Target, a bacterial acyl-CoA synthetase (AMP-forming)/AMP-acid ligase II, possibly a single domain: MITQTRTNDPIHLRVETVGRALPNVEVKIVEPGTNKEVPPGVQGELCTRGYHVMKGYYKNPDATKEAIDEDGWLHTGDLATMDENGYCRITGRLKDMIIRGGENIYPREIEEFLYKHPKIFDVQVVGIPDEKYGEEVMAWIILKEGETATAEEIREFCRGKISRHKIPRYIEFTDSFPMTASGKIQKFRLREMAKQRLGLTIK

Starting binder, a 117-residue nanobody: QLQLVESGGGLVQAGGSLRLSCTASGLPVFMGWFRQGPGKEREFVASINLVSGEEYYVDSVKGRFTISRDNAKNTLYLQMNSLKSEDTAVYYCAAAGFYSSSNQYHWGKGTRVTVSS

This is the structural model for those sequences.
């Protein structure tokens, strides 16, 4: 936990955000690569520094060591915004970003929109290789019990409501998502399943 | 602002090898290689999502071409082995940055590869 709401924060901030930095914990949002801090409201990578980084190092030293830069900042791999009061909102995972024809597409935006569909129980959006665009958008969908839908029905739900290039070109339905023992969804497994089902070239 | 400089093109006999490089002046999150043969449209060759590490190759080069990178030099390499006459083309580096929203790649000027029989 690198942020949390505080008891004296307004209730809407404690519900709508993941909070602000704990005492003795530093956080910043940076442009990936340059590591330059971005203005309030601008999306970037959430970075943190302090004692909690060393605690995580002891639990998983190899992975944590590779993510800590030379100035002691842990690069969390989470995308976030920070408001002018220091409250953070997580907007996705850096490794999940899709680059389609030079356009950066963030799966969480599409997932949050698709959750609005009355038949959808759960959805995971991934990037897959594409010979024209480099990567293409794919949605894996679990439907609600007793429901049926087609890929075109789902795309039609998107039309006119999100940008055309963000509408998943590939849609597959499944009963479950691959997960770790702790219940974390394994998007890399969804990408591998897609490559095999679609006959995409694997390196 | 991303600027890309390719190098490493040249004349090579069929069956030979070349190594192309592309150095970026910015910090891309995607880099790739496209090529344009005589009288043909530009076509995809290979790419890497520099954040996820995912690599992709068009079928015609699979097993012969390999992407690699040197992050310290901000450089993408394309190792081209077992070259064929149909690999003759101008090879272009393409890249996108984290805040790219133009719906287009940034492109290098290209480097010419000629494969003689």
């Amino acid at each position: 936990m690198i942020t949390q709401t505080r008891t004296n924060d307004p209730i809407h901030l404690r519900v709508e955000t993941v909070g602000r930095a704990l005492p003795n914990v530093e956080v910043k949002i940076v442009e990936p690569g340059t590591n330059k801090e971005v203005p309030p409201g601008v999306q970037g990578e959430l970075c943190t520094r302090g004692y909690h980084v060393m605690k995580g190092y002891y639990k998983n030293p190899d992975a944590t060591k590779e993510a800590i830069d030379e100035d002691g900042w842990l690069h969390t791999g989470d995308l976030a915004t920070m408001d002018e009061n220091g409250y953070c909102r997580i907007t996705g995972r850096l490794k999940d970003m899709i680059i389609r024809g030079g356009e950066n597409i963030y799966p969480r935006e599409i997932e949050e929109f698709l959750y609005k569909h009355p038949k959808i129980f759960d959805v995971q959006v991934v990037g897959i290789p594409d010979e024209k665009y480099g990567e293409e958008v794919m949605a894996w969908i679990i439907l609600k019990e007793g429901e049926t839908a087609t890929a075109e029905e789902i795309r039609e739900f998107c039309r006119g409501k999100i940008s055309r290039h963000k509408i998943p070109r590939y849609i597959e339905f499944t009963d479950s998502f691959p997960m770790t023992a702790s219940g974390k969804i394994q998007k890399f497994r969804l990408r591998e399943m897609a490559k095999q089902r679609l006959g995409l070239t694997i390196k | 602002q991303l600027q890309l400089v390719e190098s490493g093109g040249g004349l090579v006999q069929a069956g030979g090898s070349l190594r192309l490089s592309c150095t970026a002046s910015g910090l891309p999150v995607f880099m790739g290689w496209f090529r344009q043969g005589p009288g043909k449209e530009r076509e995809f060759v290979a790419s890497i999502n520099l954040v996820s590490g995912e690599e992709y190759y068009v079928d015609s080069v699979k097993g012969r071409f390999t992407i690699s990178r040197d992050n310290a030099k901000n450089t993408l390499y394309l190792q081209m082995n077992s070259l064929k006459s149909e690999d003759t083309a101008v090879y272009y580096c393409a890249a996108a940055g984290f805040y790219s929203s133009s719906n287009q790649y940034h492109w290098g000027k290209g480097t010419r590869v000629t494969v003689s029989s």

The site spans the target's E31–T34 loop, its L94–Y106 and G127–E135 segments, and a helix bearing R191 and K195. Both chains are numbered sequentially, without an antibody scheme, and every mutation is in the binder. All structures and outcomes are computational predictions, assessed at the interface rather than measured. Each mutant is compared with the reference, the best design so far.

## Mutant 1: F30L+Y105W

F30L+Y105W ranks far worse than the starting design. Binder F30 originally rests on target I99 and G134, while Y105 lies against target G101 and G102 and hydrogen-bonds to the Y133 backbone. The mutant cannot be placed reliably, so its contacts are unknown.

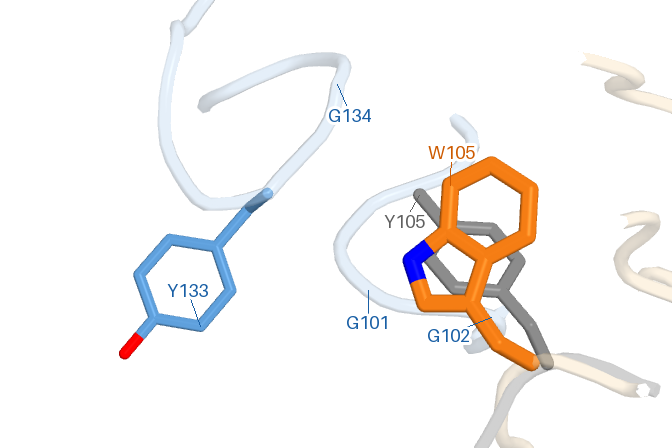
Y105W, overlaid on the earlier pose near target G101, G102 and Y133, with the old side chain gray, the new orange and target residues blue. In every panel, a dashed line is a polar contact in that particular model; the text goes by what most predictions agree on, which may be fewer bonds.

## Mutant 2: V51Y+E54I

V51Y+E54I is predicted to bind better and becomes the reference. Position 51 keeps target L94 and exchanges K95 for M97. Isoleucine at 54 gives up salt bridges to target R191 and K195, but packs against R191 and removes a negative charge near E192. Nonpolar packing and reduced repulsion may outweigh the lost ion pairs, although neither mutation is tested alone.

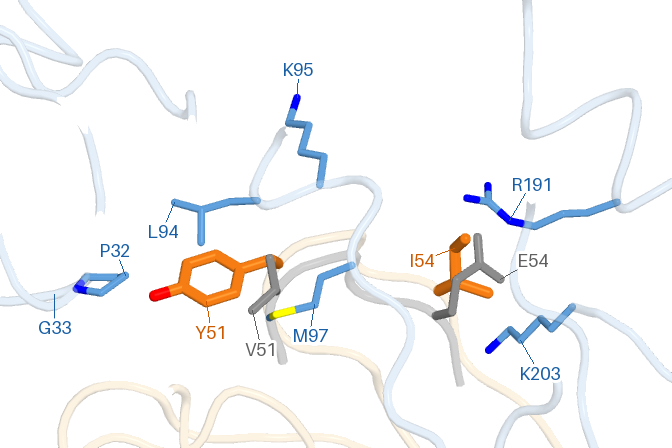
V51Y+E54I beside target L94, K95, M97 and R191.

## Mutant 3: Y99H+S101Y

Y99H+S101Y is predicted to be strongly deleterious and yields no dependable pose. In the reference, binder Y99 contacts target E31 and V42 and hydrogen-bonds to the Q43 backbone, while S101 only grazes target E103. The smaller ring at 99 or the added bulk at 101 could be responsible.

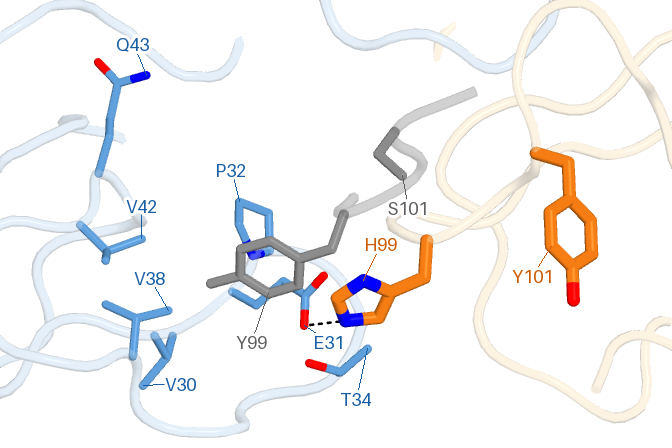
Y99H+S101Y with target E31, V42 and Q43.

## Mutant 4: L27S+Y105W

L27S+Y105W ranks far worse. Position 27 trades marginal contacts for one with target G33. Tryptophan at 105 still covers target G101 and G102 but loses the hydrogen bonds to the G101 and Y133 backbones, suggesting that the tyrosine hydroxyl matters.

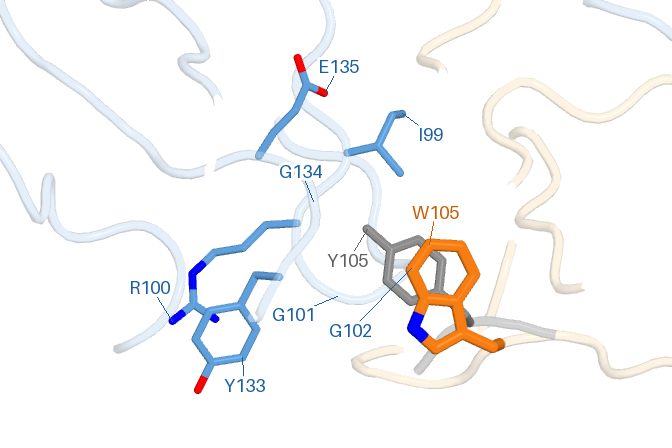
Y105W beside target G101, G102 and Y133.

## Mutant 5: Y51F+Y105V

Predicted binding is much worse with Y51F+Y105V, and no credible complex emerges. Phenylalanine retains the ring that meets target L94 and M97. Valine has neither the ring nor the hydroxyl used against target G101 and Y133, making it the likelier cause.

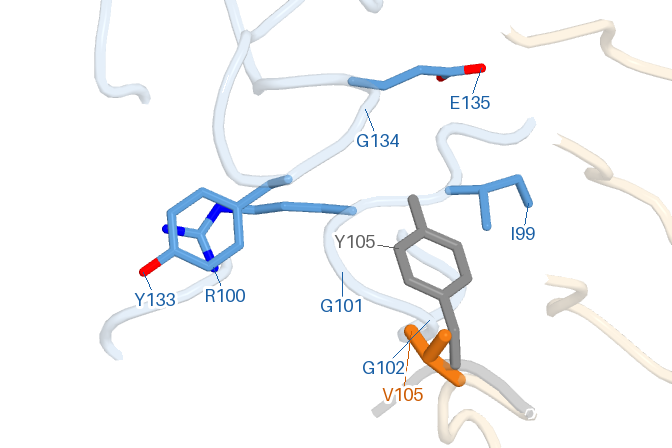
Y105V overlaid on the earlier pose, near target G101, G102 and Y133.

## Mutant 6: A96L+Y99S

A96L+Y99S ranks far worse, with its placement uncertain. Binder A96 sits against target G102, where leucine may not fit, and serine at 99 removes the ring that reaches target E31 and V42.

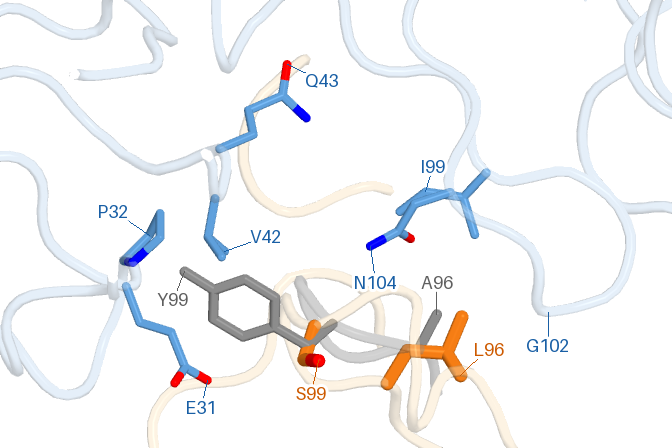
A96L+Y99S with target E31, V42, Q43 and G102.

## Mutant 7: Y51M+S100Q

Y51M+S100Q is predicted to bind far better, and both mutations enter the reference. Methionine keeps the contact with target L94 but not M97. Whereas serine at 100 scarcely reaches target G102, the longer glutamine hydrogen-bonds to its backbone. Binder Y56 also gains a hydrogen bond to target E135. These bonds plausibly outweigh some lost packing, though the two mutations' contributions cannot be separated.

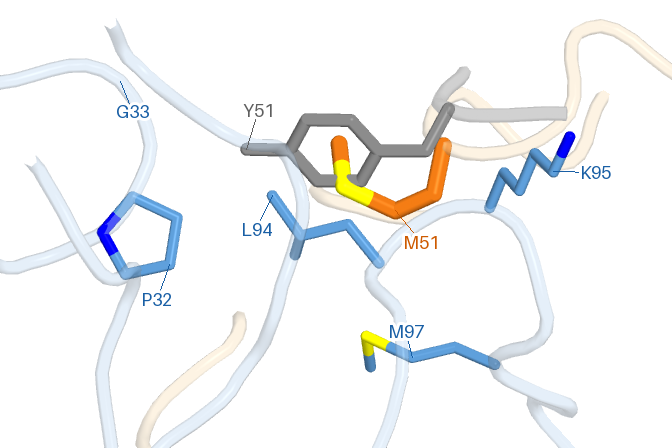
Y51M beside target L94, K95 and M97.

## Mutant 8: F98Y+Y105W

Against the new reference, F98Y+Y105W ranks far worse. Binder F98 fills a largely nonpolar pocket including target P32, L79, L94, M97 and Y106. Tyrosine adds a hydrogen bond to target Q43 but loses G44, L94 and Y106. Meanwhile, binder W105 makes only glancing contact, and the bonds to the target's Y133 and G102 backbones disappear.

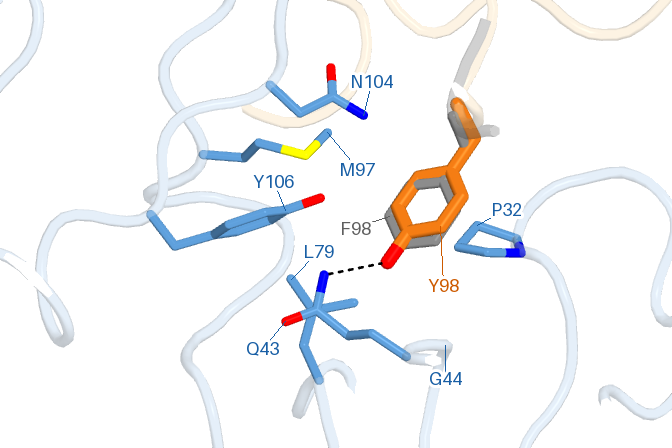
F98Y among target P32, Q43, L79 and M97.

## Mutant 9: S52R+F98Y

S52R+F98Y is predicted to be strongly deleterious. Replacing a barely engaged serine, arginine bonds to the target's K95 and M97 backbones and pairs with E135, but approaches the positive R191. Binder Y56 loses its bond to E135, and Y98 again bonds to target Q43. Competition for E135, repulsion or a hydroxyl in the nonpolar pocket could outweigh the new bonds.

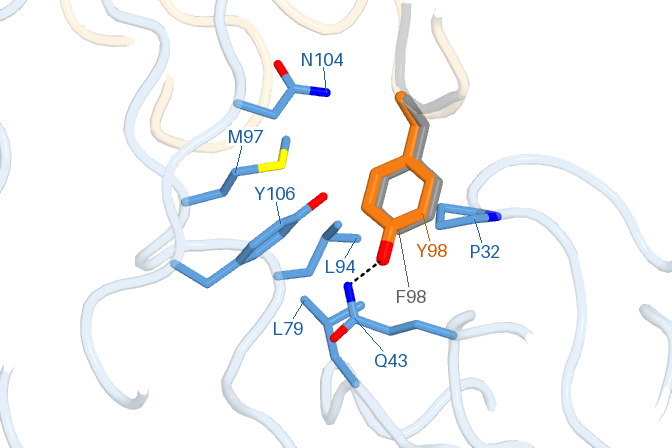
F98Y among target Q43, L79, L94 and Y106.

## Mutant 10: V29L+Y105W

V29L+Y105W ranks far worse and lacks a trustworthy pose. Leucine enlarges a side chain already touching target I99, and tryptophan again removes the hydroxyl at 105. The recurring losses implicate Y105W, although it always has a partner.

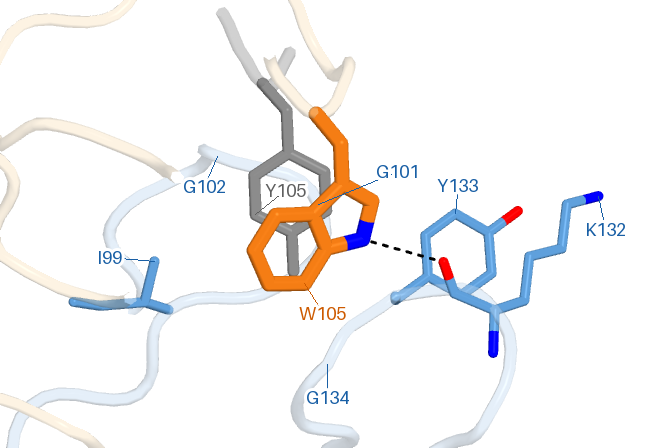
Y105W near target I99, G101, G102 and Y133.

## Mutant 11: S52M+N103G

S52M+N103G is predicted to bind worse. Methionine makes fuller contact with target K95 than serine does, but glycine gives up the packing of binder N103 against target E103. Glycine may also loosen the loop carrying binder positions 98–105.

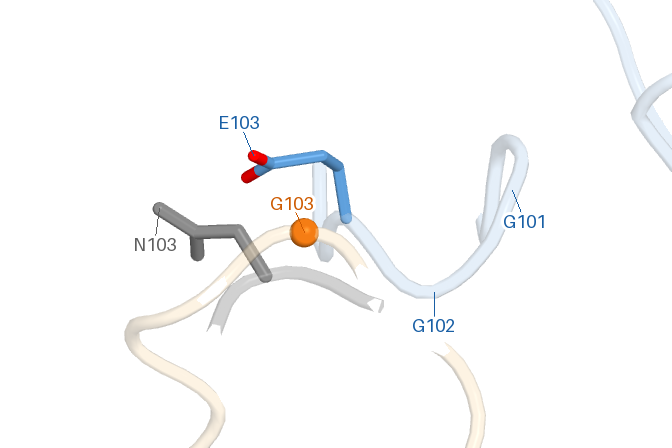
N103G beside target G101, G102 and E103.

## Mutant 12: Y99H+Q104Y

Y99H+Q104Y ranks far worse, and its binding mode is unresolved. Binder Q104 only brushes target G101 and G102, so a rigid ring might crowd this turn. Histidine at 99 might also reduce packing around target P32 and V42.

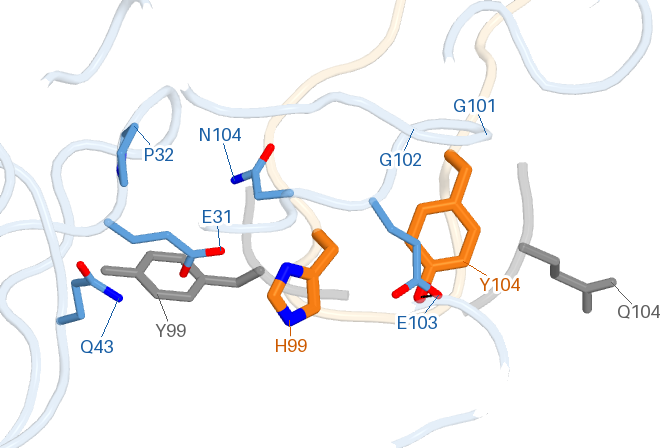
Y99H+Q104Y with target E31, Q43, G101 and G102.

## Mutant 13: V29N+F30W

The V29N+F30W mutant is predicted to bind much worse. Both positions keep touching target I99, and tryptophan adds G134. The new asparagine hydrogen-bonds to target N104, while the backbone of binder G97 loses its bond to that residue. This exchange, or the larger ring, may unsettle the binding loop.

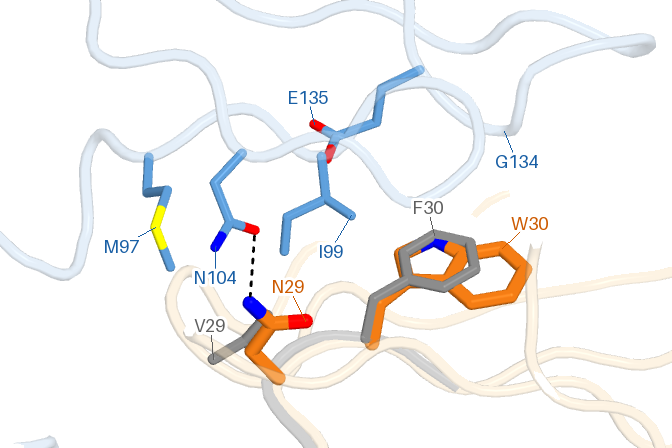
V29N+F30W beside target I99, N104 and G134.

## Mutant 14: F30L+Y56H

F30L+Y56H ranks far worse and cannot be positioned with confidence. Binder F30 normally meets target I99, while Y56 spans target I128, P129 and I202 and bonds to E135. Shrinking both side chains may leave these surfaces poorly covered.

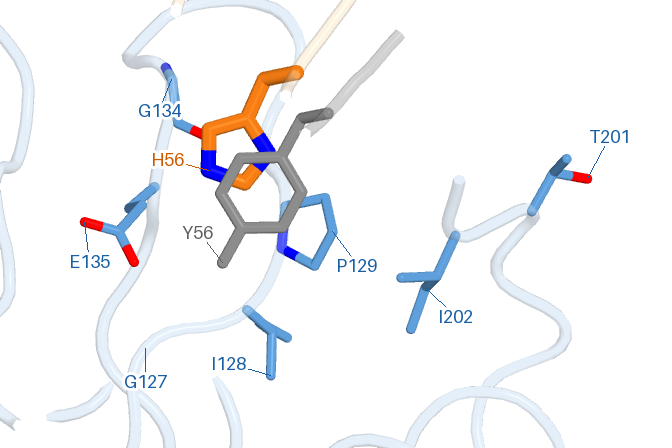
Y56H near target I128, P129, E135 and I202.

## Mutant 15: F30M+Y99S

F30M+Y99S is predicted to be deleterious. Methionine preserves contact with target I99, whereas serine loses target E31, P32, V42 and the Q43 backbone bond. Binder Q100 also loses its bond to target G102. The contacts point toward position 99 without isolating it.

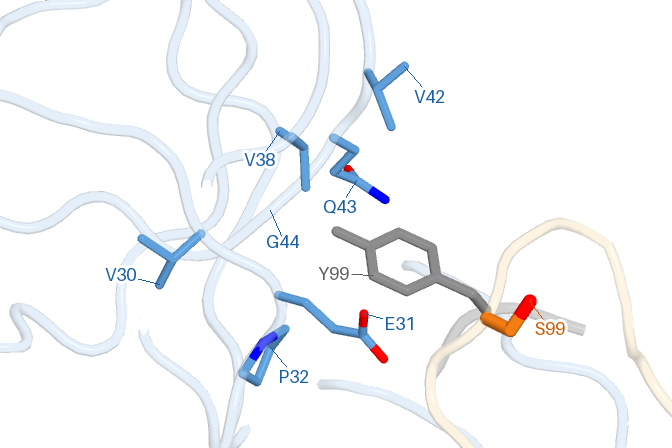
Y99S with target E31, P32, V42 and Q43.

## Mutant 16: Y56W+Y99H

Y56W+Y99H is predicted to be roughly neutral, so the reference stands. Tryptophan retains the bond to target E135 and most of the surrounding packing. Histidine keeps target E31 and the Q43 backbone bond, losing P32 and V42. This tolerance suggests that S101Y and Q104Y contribute to the earlier losses with Y99H, unless Y56W compensates here.

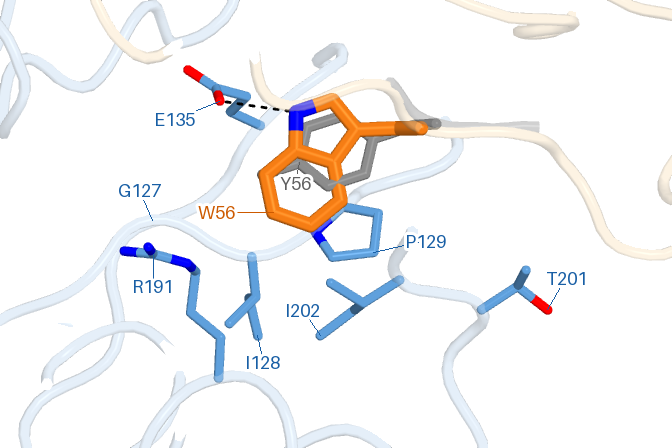
Y56W beside target I128, P129, E135 and I202.

## The best design

Mutant 7, carrying V51M+E54I+S100Q relative to the start, ranks best overall and far better than the starting design, with a confidently predicted interface.

Its sequence is: QLQLVESGGGLVQAGGSLRLSCTASGLPVFMGWFRQGPGKEREFVASINLMSGIEYYVDSVKGRFTISRDNAKNTLYLQMNSLKSEDTAVYYCAAAGFYQSSNQYHWGKGTRVTVSS

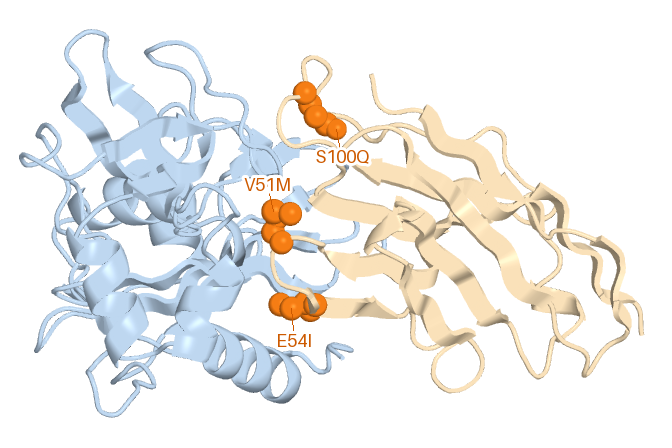
The final complex, with the target pale blue, the binder pale orange and the V51M+E54I+S100Q side chains as orange spheres.

The predictions favor a binder loop that combines aromatic packing with hydrogen bonds to the target backbone. Binder F98 fills the pocket around target L79 and M97, while Y99, Q100 and Y105 bond to target Q43, G102 and Y133, respectively. Outside this loop, they favor nonpolar binder residues at 29 and 30 against target I99, methionine at 51 against target L94, and isoleucine at 54 against target R191. Binder position 56 suits a large aromatic able to bond to target E135, and tryptophan there is tolerated together with histidine at 99.

Because all mutations come in pairs, the liabilities are inferred. The predictions disfavor replacing binder Y105, adding a hydroxyl at 98, changing V29 or F30, stripping back the side chains at 99 or 103, and adding bulk at 52, 96, 101 or 104. New hydrogen bonds appear to help when the existing ones survive.